# Redesigning an antibody Fv against a DUF4145 domain-containing protein

The target is a bacterial DUF4145 domain-containing protein.

Target sequence: MDKEFLKEAVDCFEIGANRAAIIMTWILAMDHLFAYILAHKLTDFNEALSKDKGVKISSVFQRDDFSEIKETKFIELCRAAGIISNDVRKILDQKLGTRNSCAHPSGVTVNKSKVIDFIEDLVANIILKFPV

Starting Fv, numbered sequentially along each chain: VH: EVQLVQSGAEVKKPGSSVKVSCKASGGTFSDYSISWVRQAPGQGLEWMGGINLIYGLLNYAQKFQGRVTITADESTSTAYMELSSLRSEDTAVYYCARQRVQTLSGFSWGQGTLVTVSS VL: NFMLTQPHSVSESPGKTVTISCTRSSGSIKRQYLYWYQQRPGSAPTTVIYRGNERSSGVPDRFSGSIDSSSNSASLTISGLKTEDEADYYCQSFSLVFVRGVFGGGTKLTVL

Modelled complex:
């Protein structure tokens, strides 16, 4: 699944669909982390989640449960649980900001060099760093 | 230790094609990215193209676009590079090089294949 | 599209330190995608540095790699220079996702 999505993100980039490539790569990176946590870090994640009073669920046990957690909170919980390093947290926070800019009809443009950096950073620091 | 064993030297006429093989030992073949690099006599290294087997991603350097074809056969753990419409300036040693994708490892290099293009 | 520029040659005496530069013409140089190769006459290249600063197995500690973001360059530093270090050295940028490689022009190191 990750293999097909990454290829589609690269294909979007190759035809100049820059915002789509960023949004698709972000979705892939988040989906990858969800799978990694479910497979390898579920206890650690749920311990951190249970201590957080700002989220309406107290545990995750399936993929769809992550939809109950805002992305900024999810990144925070991953750091609190020790699943990601502070460097990875900073990368994710920055890339979330870029994704949010691309998801709005704001007129903000993203040049090819920024798309390349976005994809390469998420692949190196999420997809490859957290093998499922 | 990873070993990449390439096919033997070839002498070709202008206008013909050459297909160089690169057989890998060790590791799971589909875990790798494979690059083809050439070096003309007395010259530097020149990247020709490559394939990322995990993601099915393939690219060629612009200079070789339309003349080079890179393929891989998982069943024999062998990658191939075919260069068509050969010219005398294609005389070079051709290398394959392999990187483990998951770890962004260093490249392991094949021994090289001399291709001589002469009339 | 970008180029990697290396000096054509460098020379230095045994026991001294040499630094070989690799400057990227456009776009940001990325440590994770930066490699250094050593090639002795008549031999295939061997990887000495990967991911900008990681030594390959068997490479002595006197080899080190670094990135300088302000000059958009990578450096290979060889301290305690030995005659066996005499070789050609190439830097490479390789994007794994886009499958795109670029070599520097190479640097001939002479140990006098």
């Amino acid at each position: 699944m990750d293999k097909e999505f990454l290829k589609e993100a690269v294909d979007c980039f190759e035809i100049g669909a820059n915002r789509a490539a960023i949004i698709m790569t972000w979705i892939l990176a988040m989906d990858h982390l969800f799978a990694y946590i479910l497979a390898h870090k579920l206890t650690d994640f749920n311990e951190a989640l249970s201590k957080d009073k700002g989220v309406k669920i107290s545990s995750v046990f399936q993929r769809d449960d992550f939809s109950e957690i805002k992305e900024t909170k999810f990144i925070e919980l991953c750091r609190a649980a020790g699943i990601i390093s502070n460097d990875v947290r900073k990368i994710l926070d920055q890339k979330l900001g870029t994704r949010n800019s691309c998801a709005h009809p704001s007129g903000v443009t993203v040049n090819k060099s920024k798309v390349i950096d976005f994809i390469e950073d998420l692949v190196a620091n999420i997809i490859l760093k957290f093998p499922v | 230790e990873v070993q990449l064993v390439q096919s033997g030297a070839e002498v070709k006429k202008p206008g013909s094609s050459v297909k160089v093989s690169c057989k890998a030992s060790g590791g799971t073949f589909s875990d790798y990215s494979i690059s083809w690099v050439r070096q003309a006599p007395g010259q530097g290294l020149e990247w020709m193209g490559g394939i990322n087997l995990i993601y099915g991603l393939l690219n060629y350097a612009q200079k070789f676009q339309g003349r080079v074809t890179i393929t891989a056969d998982e069943s024999t753990s062998t990658a191939y590079m075919e260069l068509s419409s050969l010219r005398s300036e294609d005389t070079a040693v051709y290398y394959c090089a392999r990187q483990r994708v998951q770890t962004l490892s260093g490249f392991s290099w094949g021994q090289g294949t001399l291709v001589t293009v002469s009339s | 599209n970008f180029m990697l520029t290396q000096p054509h040659s460098v020379s230095e005496s045994p026991g001294k330190t040499v630094t070989i530069s690799c400057t990227r013409s456009s776009g940001s140089i990325k440590r994770q995608y930066l490699y250094w190769y050593q090639q002795r006459p008549g031999s295939a290249p061997t990887t000495v540095i990967y991911r900008g600063n990681e030594r390959s197995s068997g490479v002595p500690d006197r080899f080190s790699g670094s990135i300088d973001s302000s000059s958009n360059s990578a450096s290979l530093t060889i301290s305690g220079l030995k005659t066996e270090d005499e070789a050609d050295y190439y830097c490479q940028s390789f994007s794994l996702v886009f499958v795109r490689g670029v070599f520097g022009g190479g640097t001939k190191l002479t140990v006098l």

Every structure and binding outcome here is a prediction from a modeled interface, not a measurement.

## 1. Heavy-chain Gly56Trp + Leu57Trp

Heavy-chain Gly56Trp + Leu57Trp is computed to be strongly unfavorable relative to the starting Fv, which remains the working design. In CDR-H2, Gly56 grazes target Lys7, while Leu57 rests against target Lys7 and Val10. The variant cannot be placed reliably on the target, so its contacts are unknown. Two adjacent indole rings may be too bulky beside this helix.

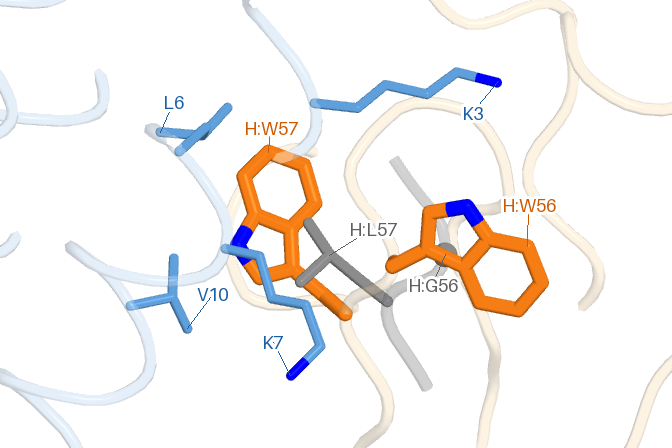
Heavy-chain Gly56Trp + Leu57Trp, with old side chains in gray, new ones in orange, and target Lys3, Leu6, Lys7 and Val10 in blue. Here and below, any dashes link polar atoms that lie close in one sampled model; the discussion ignores those that don't recur across predictions.

## 2. Light-chain Gln32Leu + Arg100His

Light-chain Gln32Leu + Arg100His is computed to be neutral and is not kept. In CDR-L1, Leu32 only brushes target Ala124 and Asn125, as glutamine does. In CDR-L3, His100 gives up arginine's faint contact with target Ile116. Light-chain Tyr33 gains packing against target Ala124, without a clear net benefit.

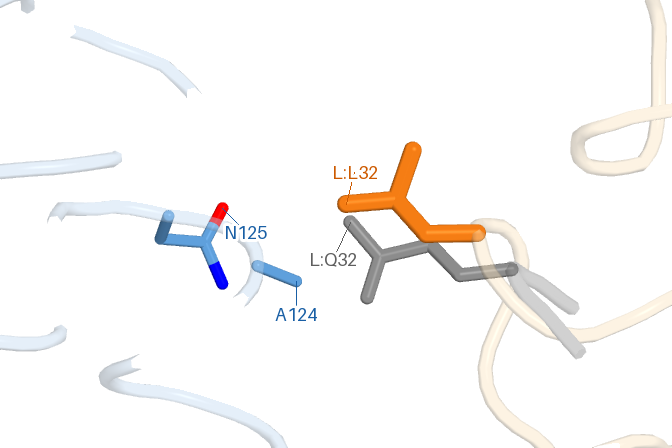
Light-chain Gln32Leu beside target Ala124 and Asn125.

## 3. Heavy-chain Tyr55Phe + light-chain Gln32Lys

Pairing heavy-chain Tyr55Phe with light-chain Gln32Lys is computed to be strongly unfavorable, so the working design stands. Heavy-chain Tyr55 lies against target Lys3 and Leu6, and light-chain Gln32 skims target Ala124 and Asn125. The replacements remove a hydroxyl and add a positive charge, but no dependable model of the complex emerges to explain the decline.

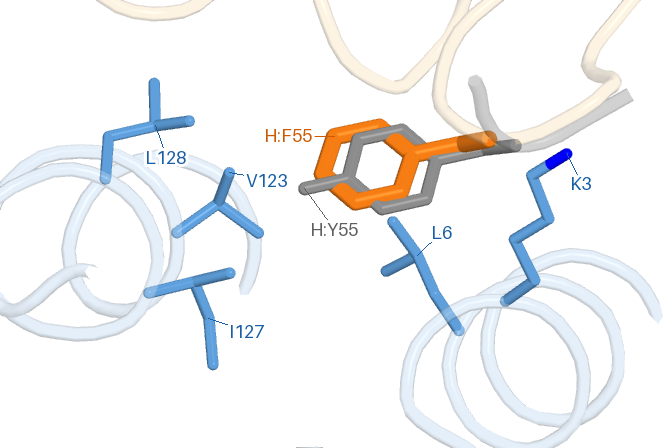
Heavy-chain Tyr55Phe with target Lys3, Leu6, Val123, Ile127 and Leu128.

## 4. Heavy-chain Val101Met + Gln102Val

Heavy-chain Val101Met + Gln102Val, in CDR-H3, is computed to be highly unfavorable and is dropped. Originally, Val101 just reaches target Leu128, and Gln102 hydrogen-bonds to that residue's backbone. A valine side chain cannot make such a bond, although the variant's placement is too uncertain to blame either replacement.

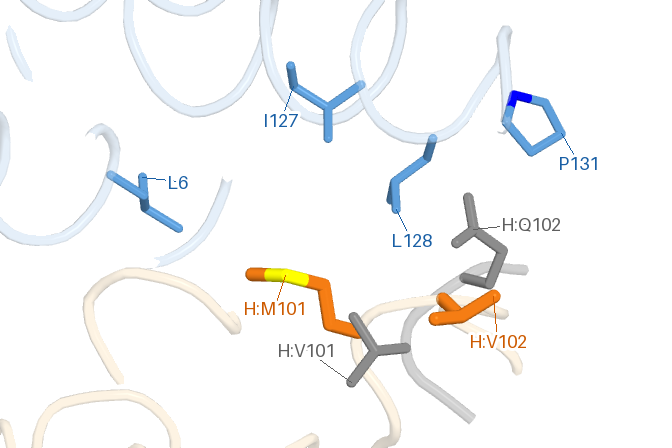
Heavy-chain Val101Met + Gln102Val near target Ile127, Leu128 and Pro131.

## 5. Light-chain Gln32Ser + Ser95Gly

For light-chain Gln32Ser + Ser95Gly, the computed effect is strongly unfavorable, and neither is retained. Ser32 makes no lasting target contact, and Gly95 in CDR-L3 reduces a hydrogen bond with target Glu120 to a glancing touch. Heavy-chain Leu57 and Gln102 also lose their respective contacts with target Lys7 and Leu128. Smaller side chains and a flexible glycine may leave the loops less well supported.

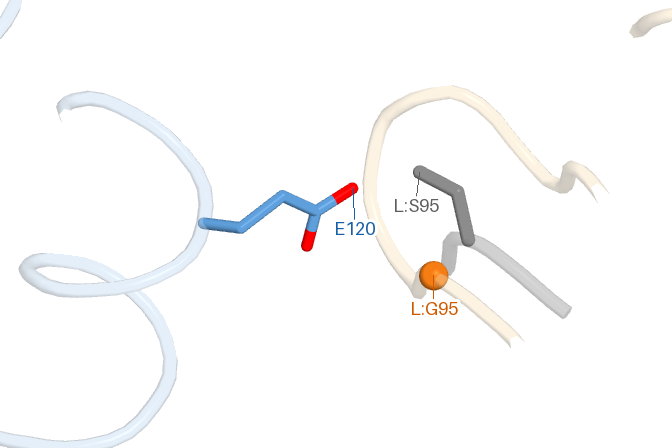
Light-chain Ser95Gly beside target Glu120.

## 6. Heavy-chain Leu57Trp + Gln102Leu

Heavy-chain Leu57Trp + Gln102Leu is computed to be very unfavorable and is set aside. It enlarges the side chain facing target Lys7 and Val10 and removes the amide that bonds to the target Leu128 backbone. The new contacts cannot be assigned. Designs 1 and 4 raise the same concerns about bulk and lost hydrogen bonding, but neither cause is isolated.

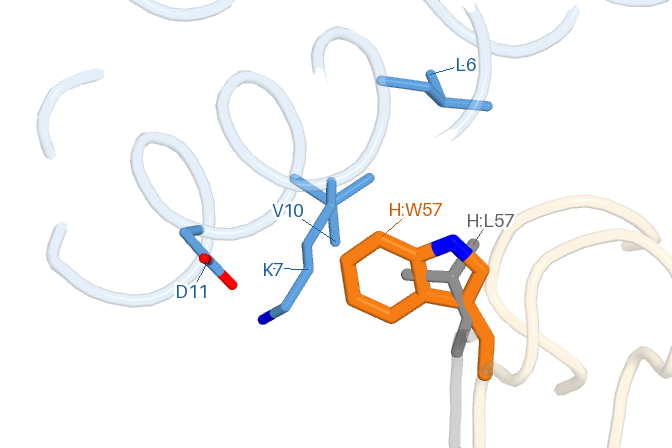
Heavy-chain Leu57Trp with target Leu6, Lys7, Val10 and Asp11.

## 7. Heavy-chain Ile54Thr + light-chain Val97Leu

Heavy-chain Ile54Thr + light-chain Val97Leu makes little computed difference, leaving the working design unchanged. The smaller heavy-chain Thr54 retains only a trace of the packing against target Lys3. Light-chain Leu97 keeps target Leu6 and Val123, trades Ile119 for Val10, and adds a backbone hydrogen bond to Glu120. Light-chain Tyr33 also picks up target Ala124, so gains and losses may cancel.

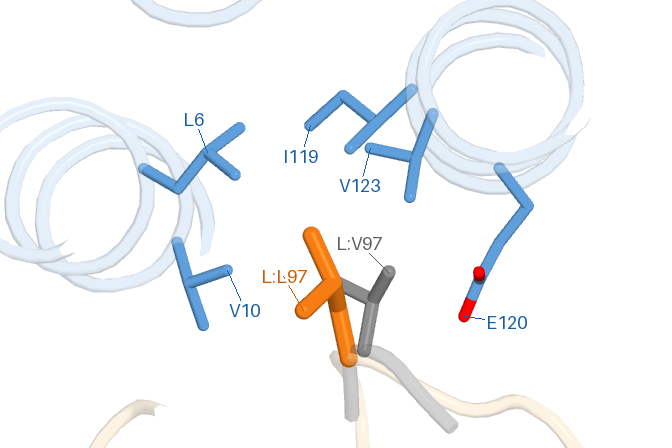
Light-chain Val97Leu among target Leu6, Val10, Ile119, Glu120 and Val123.

## 8. Heavy-chain Val101Asp + light-chain Ser95Val

Heavy-chain Val101Asp + light-chain Ser95Val is computed to be neutral and is not carried forward. Heavy-chain Asp101, like valine, hardly reaches target Leu128. Light-chain Val95 packs against target Glu120 instead of hydrogen-bonding to it, suggesting that serine's bond is dispensable.

Elsewhere, heavy-chain Asp31 gains a salt bridge to target Lys3, and light-chain Gln32 and Tyr33 gain hydrogen bonds to target Asp121. Perhaps offsetting these, heavy-chain Leu57 loses target Lys7, and heavy-chain Gln102 loses its bond to target Leu128.

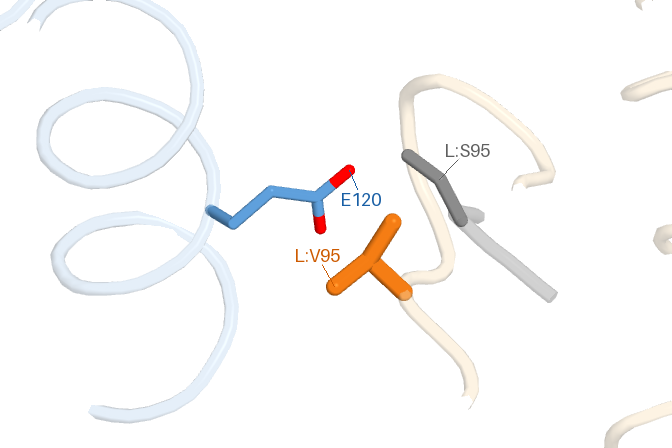
Light-chain Ser95Val next to target Glu120.

## 9. Light-chain Ser95Leu + Phe98His

Light-chain Ser95Leu + Phe98His is computed to be favorable and becomes the working design. Leu95 exchanges serine's hydrogen bond for packing against target Glu120. His98 loses target Val10 but preserves ring contacts with Phe13, Ile116, Ile119 and Glu120, adding side-chain and backbone hydrogen bonds to that glutamate. Light-chain Tyr33 gains a bond to target Asp121.

The pair plausibly suits both parts of the glutamate, with leucine covering its nonpolar stem and histidine offering its carboxylate a polar partner.

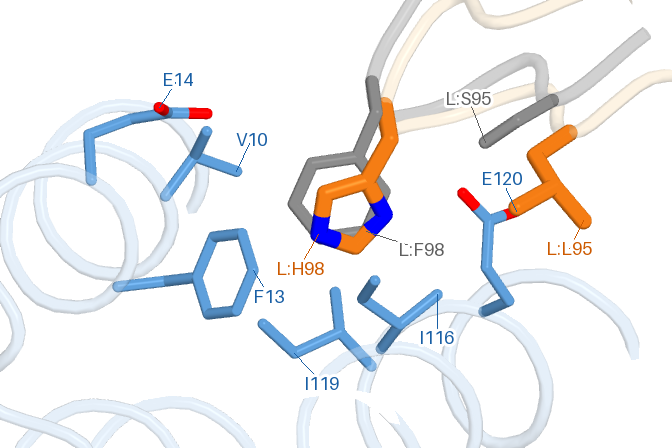
Light-chain Ser95Leu + Phe98His with target Val10, Phe13, Ile116, Ile119 and Glu120.

## 10. Light-chain Leu95His + His98Phe

Against the new working design, light-chain Leu95His + His98Phe is computed to be unfavorable and is discarded. His95 still leans on target Glu120. Phe98 regains target Val10 and keeps the backbone bond to Glu120, but loses the side-chain bond. That polar contact may be worth more than the extra packing, though the simultaneous change at light-chain position 95 could also contribute.

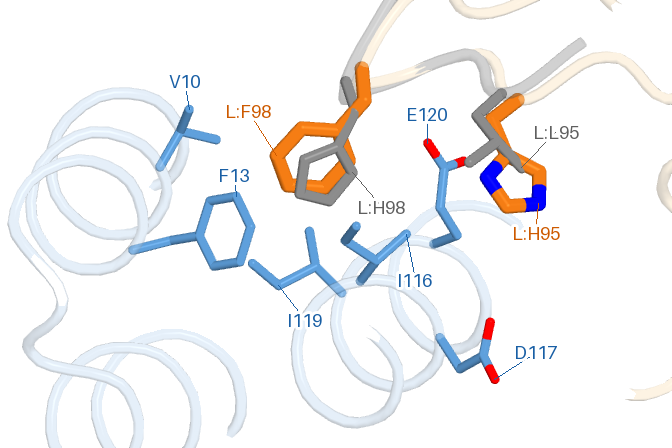
Light-chain Leu95His + His98Phe with target Val10, Phe13, Ile116, Ile119 and Glu120.

## 11. Heavy-chain Ile54Gln + light-chain Leu96Arg

Heavy-chain Ile54Gln + light-chain Leu96Arg is computed to be strongly unfavorable and is not adopted. In the working design, heavy-chain Ile54 only grazes target Lys3, while the backbone of light-chain Leu96 bonds to target Glu120. A long, charged arginine might disturb CDR-L3, but without a trustworthy model of the variant this remains conjecture.

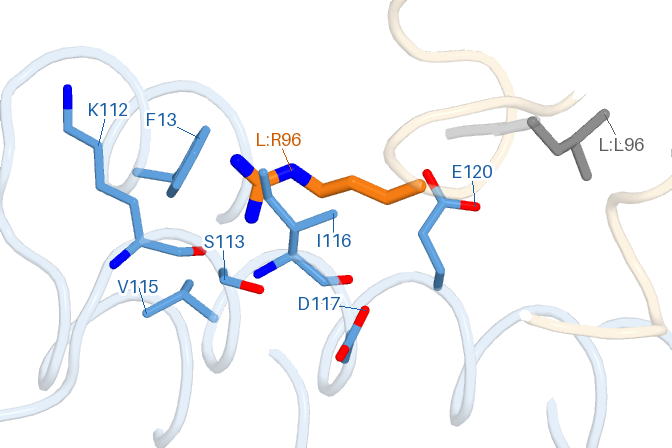
Light-chain Leu96Arg, overlaid on the working design's pose, near target Phe13, Ile116, Asp117 and Glu120.

## 12. Heavy-chain Leu104Phe + light-chain Leu95Met

The computed effect of heavy-chain Leu104Phe + light-chain Leu95Met is highly unfavorable, so both leucines stay. They rest against target Leu128 and Glu120, respectively. Both replacements are hydrophobic, which suggests a problem of shape, but the variant has no reliable binding geometry to confirm it.

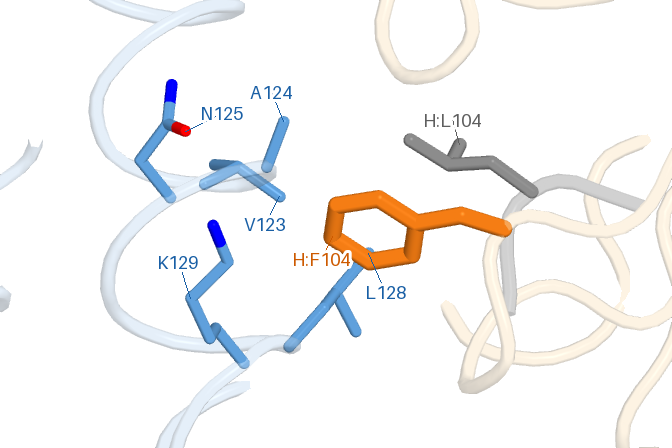
Heavy-chain Leu104Phe near target Ala124, Asn125, Leu128 and Lys129.

## 13. Heavy-chain Leu57Arg + light-chain Val97Ile

Combining heavy-chain Leu57Arg with light-chain Val97Ile is computed to be strongly unfavorable, and the working design holds. Heavy-chain Arg57 forms a salt bridge with target Glu14 but abandons Lys7 and Val10. Light-chain Ile97 loses target Leu6 while keeping its other contacts. Heavy-chain Tyr55 also loses target Lys3, and heavy-chain Gln102 its bond to target Leu128. The new charge pair apparently cannot repay these losses, most of them along the target's N-terminal helix.

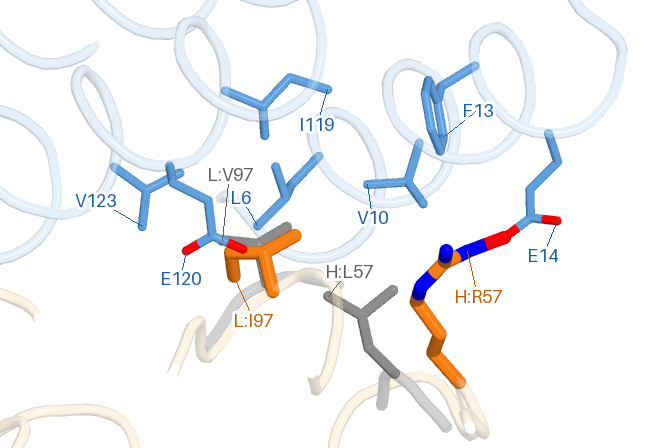
Heavy-chain Leu57Arg + light-chain Val97Ile with target Leu6, Val10, Glu14, Ile119, Glu120 and Val123.

## 14. Heavy-chain Ile54Tyr + Leu104Met

Heavy-chain Ile54Tyr + Leu104Met is computed to be favorable, and both join the working design. Tyr54 turns a marginal contact with target Lys3 into packing, as suits an aromatic ring beside lysine's hydrocarbon chain. The flexible Met104 keeps target Leu128 and also reaches Ala124. Together these gains seem to outweigh the loss of heavy-chain Gln102's bond to the target Leu128 backbone.

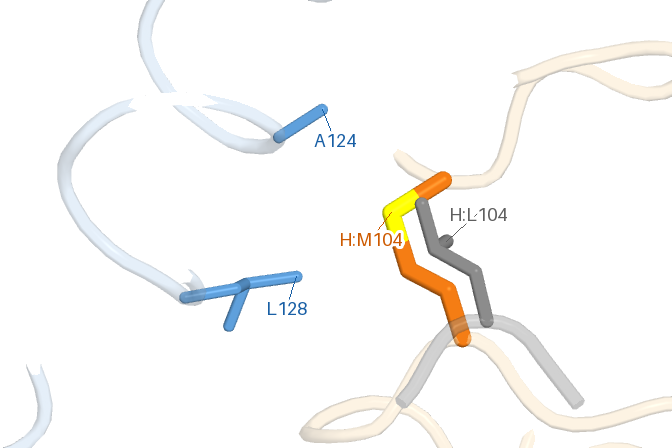
Heavy-chain Leu104Met beside target Ala124 and Leu128.

## 15. Heavy-chain Tyr55Phe + light-chain Gln32Lys

On this background, heavy-chain Tyr55Phe + light-chain Gln32Lys is computed to be favorable and is kept. Heavy-chain Phe55 retains target Lys3, Leu6 and Val123 and adds Met1 and Leu128, a largely nonpolar setting for its ring. Light-chain Lys32 hydrogen-bonds to target Asn125, despite the nearby positive charge of target Lys129. Heavy-chain Tyr54 gains a backbone bond to target Lys3, while heavy-chain Leu57 and Val101 gain packing against target Lys7 and Leu128, respectively.

The same pair is strongly unfavorable in design 3, so its predicted value depends on the replacements adopted since.

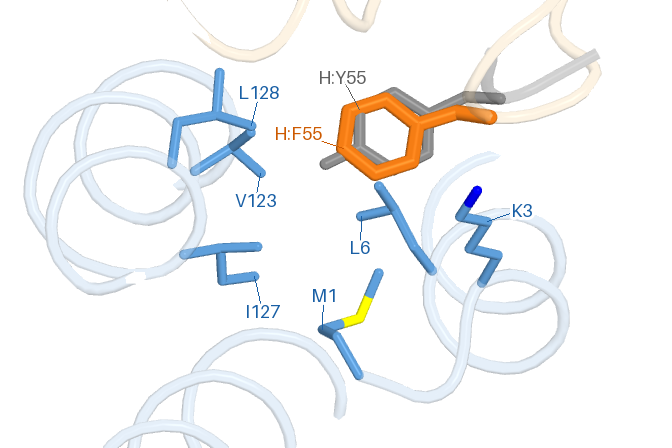
Heavy-chain Tyr55Phe among target Met1, Lys3, Leu6, Val123 and Leu128.

## The final design and what the predictions favor

Design 15 is the best overall, with predicted binding far more favorable than that of the starting Fv. It carries heavy-chain Ile54Tyr + Tyr55Phe + Leu104Met and light-chain Gln32Lys + Ser95Leu + Phe98His.

Final sequence: VH: EVQLVQSGAEVKKPGSSVKVSCKASGGTFSDYSISWVRQAPGQGLEWMGGINLYFGLLNYAQKFQGRVTITADESTSTAYMELSSLRSEDTAVYYCARQRVQTMSGFSWGQGTLVTVSS VL: NFMLTQPHSVSESPGKTVTISCTRSSGSIKRKYLYWYQQRPGSAPTTVIYRGNERSSGVPDRFSGSIDSSSNSASLTISGLKTEDEADYYCQSFLLVHVRGVFGGGTKLTVL

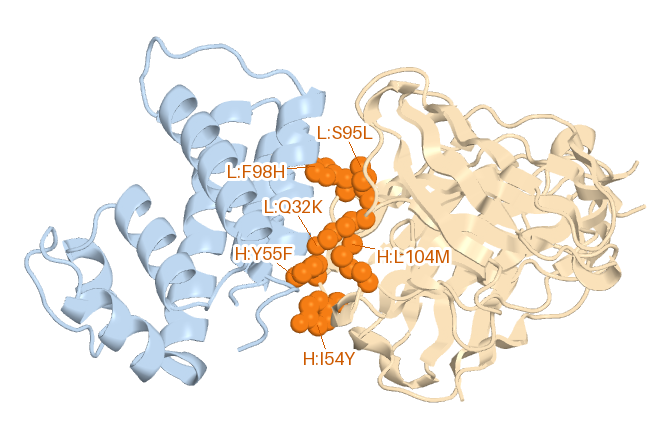
The final complex, with the target in pale blue, the Fv in pale orange, and side chains that differ from the start as orange spheres.

In the light chain, the predictions favor surrounding target Glu120 with both packing and hydrogen bonds. Leu95 supplies packing, Leu96 and Val97 backbone bonds, and His98 a polar ring that also covers target Phe13, Ile116 and Ile119. In CDR-L1, Lys30 pairs with target Asp117 and Asp121, while Lys32 and Tyr33 supply further hydrogen bonds.

In the heavy chain, they favor aromatic rings at positions 54 and 55 and leucine at 57 against the target's N-terminal helix. Heavy-chain Val101 and Met104 provide aliphatic cover for target Leu128, with the amide of heavy-chain Gln102 bonding to its backbone.

Because every replacement is tested in a pair, the warnings are tentative. The predictions argue against tryptophan or arginine at heavy-chain 57, aliphatic side chains at heavy-chain 102, phenylalanine at heavy-chain 104, glycine at light-chain 95 and arginine at light-chain 96. They favor new polar contacts that leave the surrounding hydrophobic packing largely intact.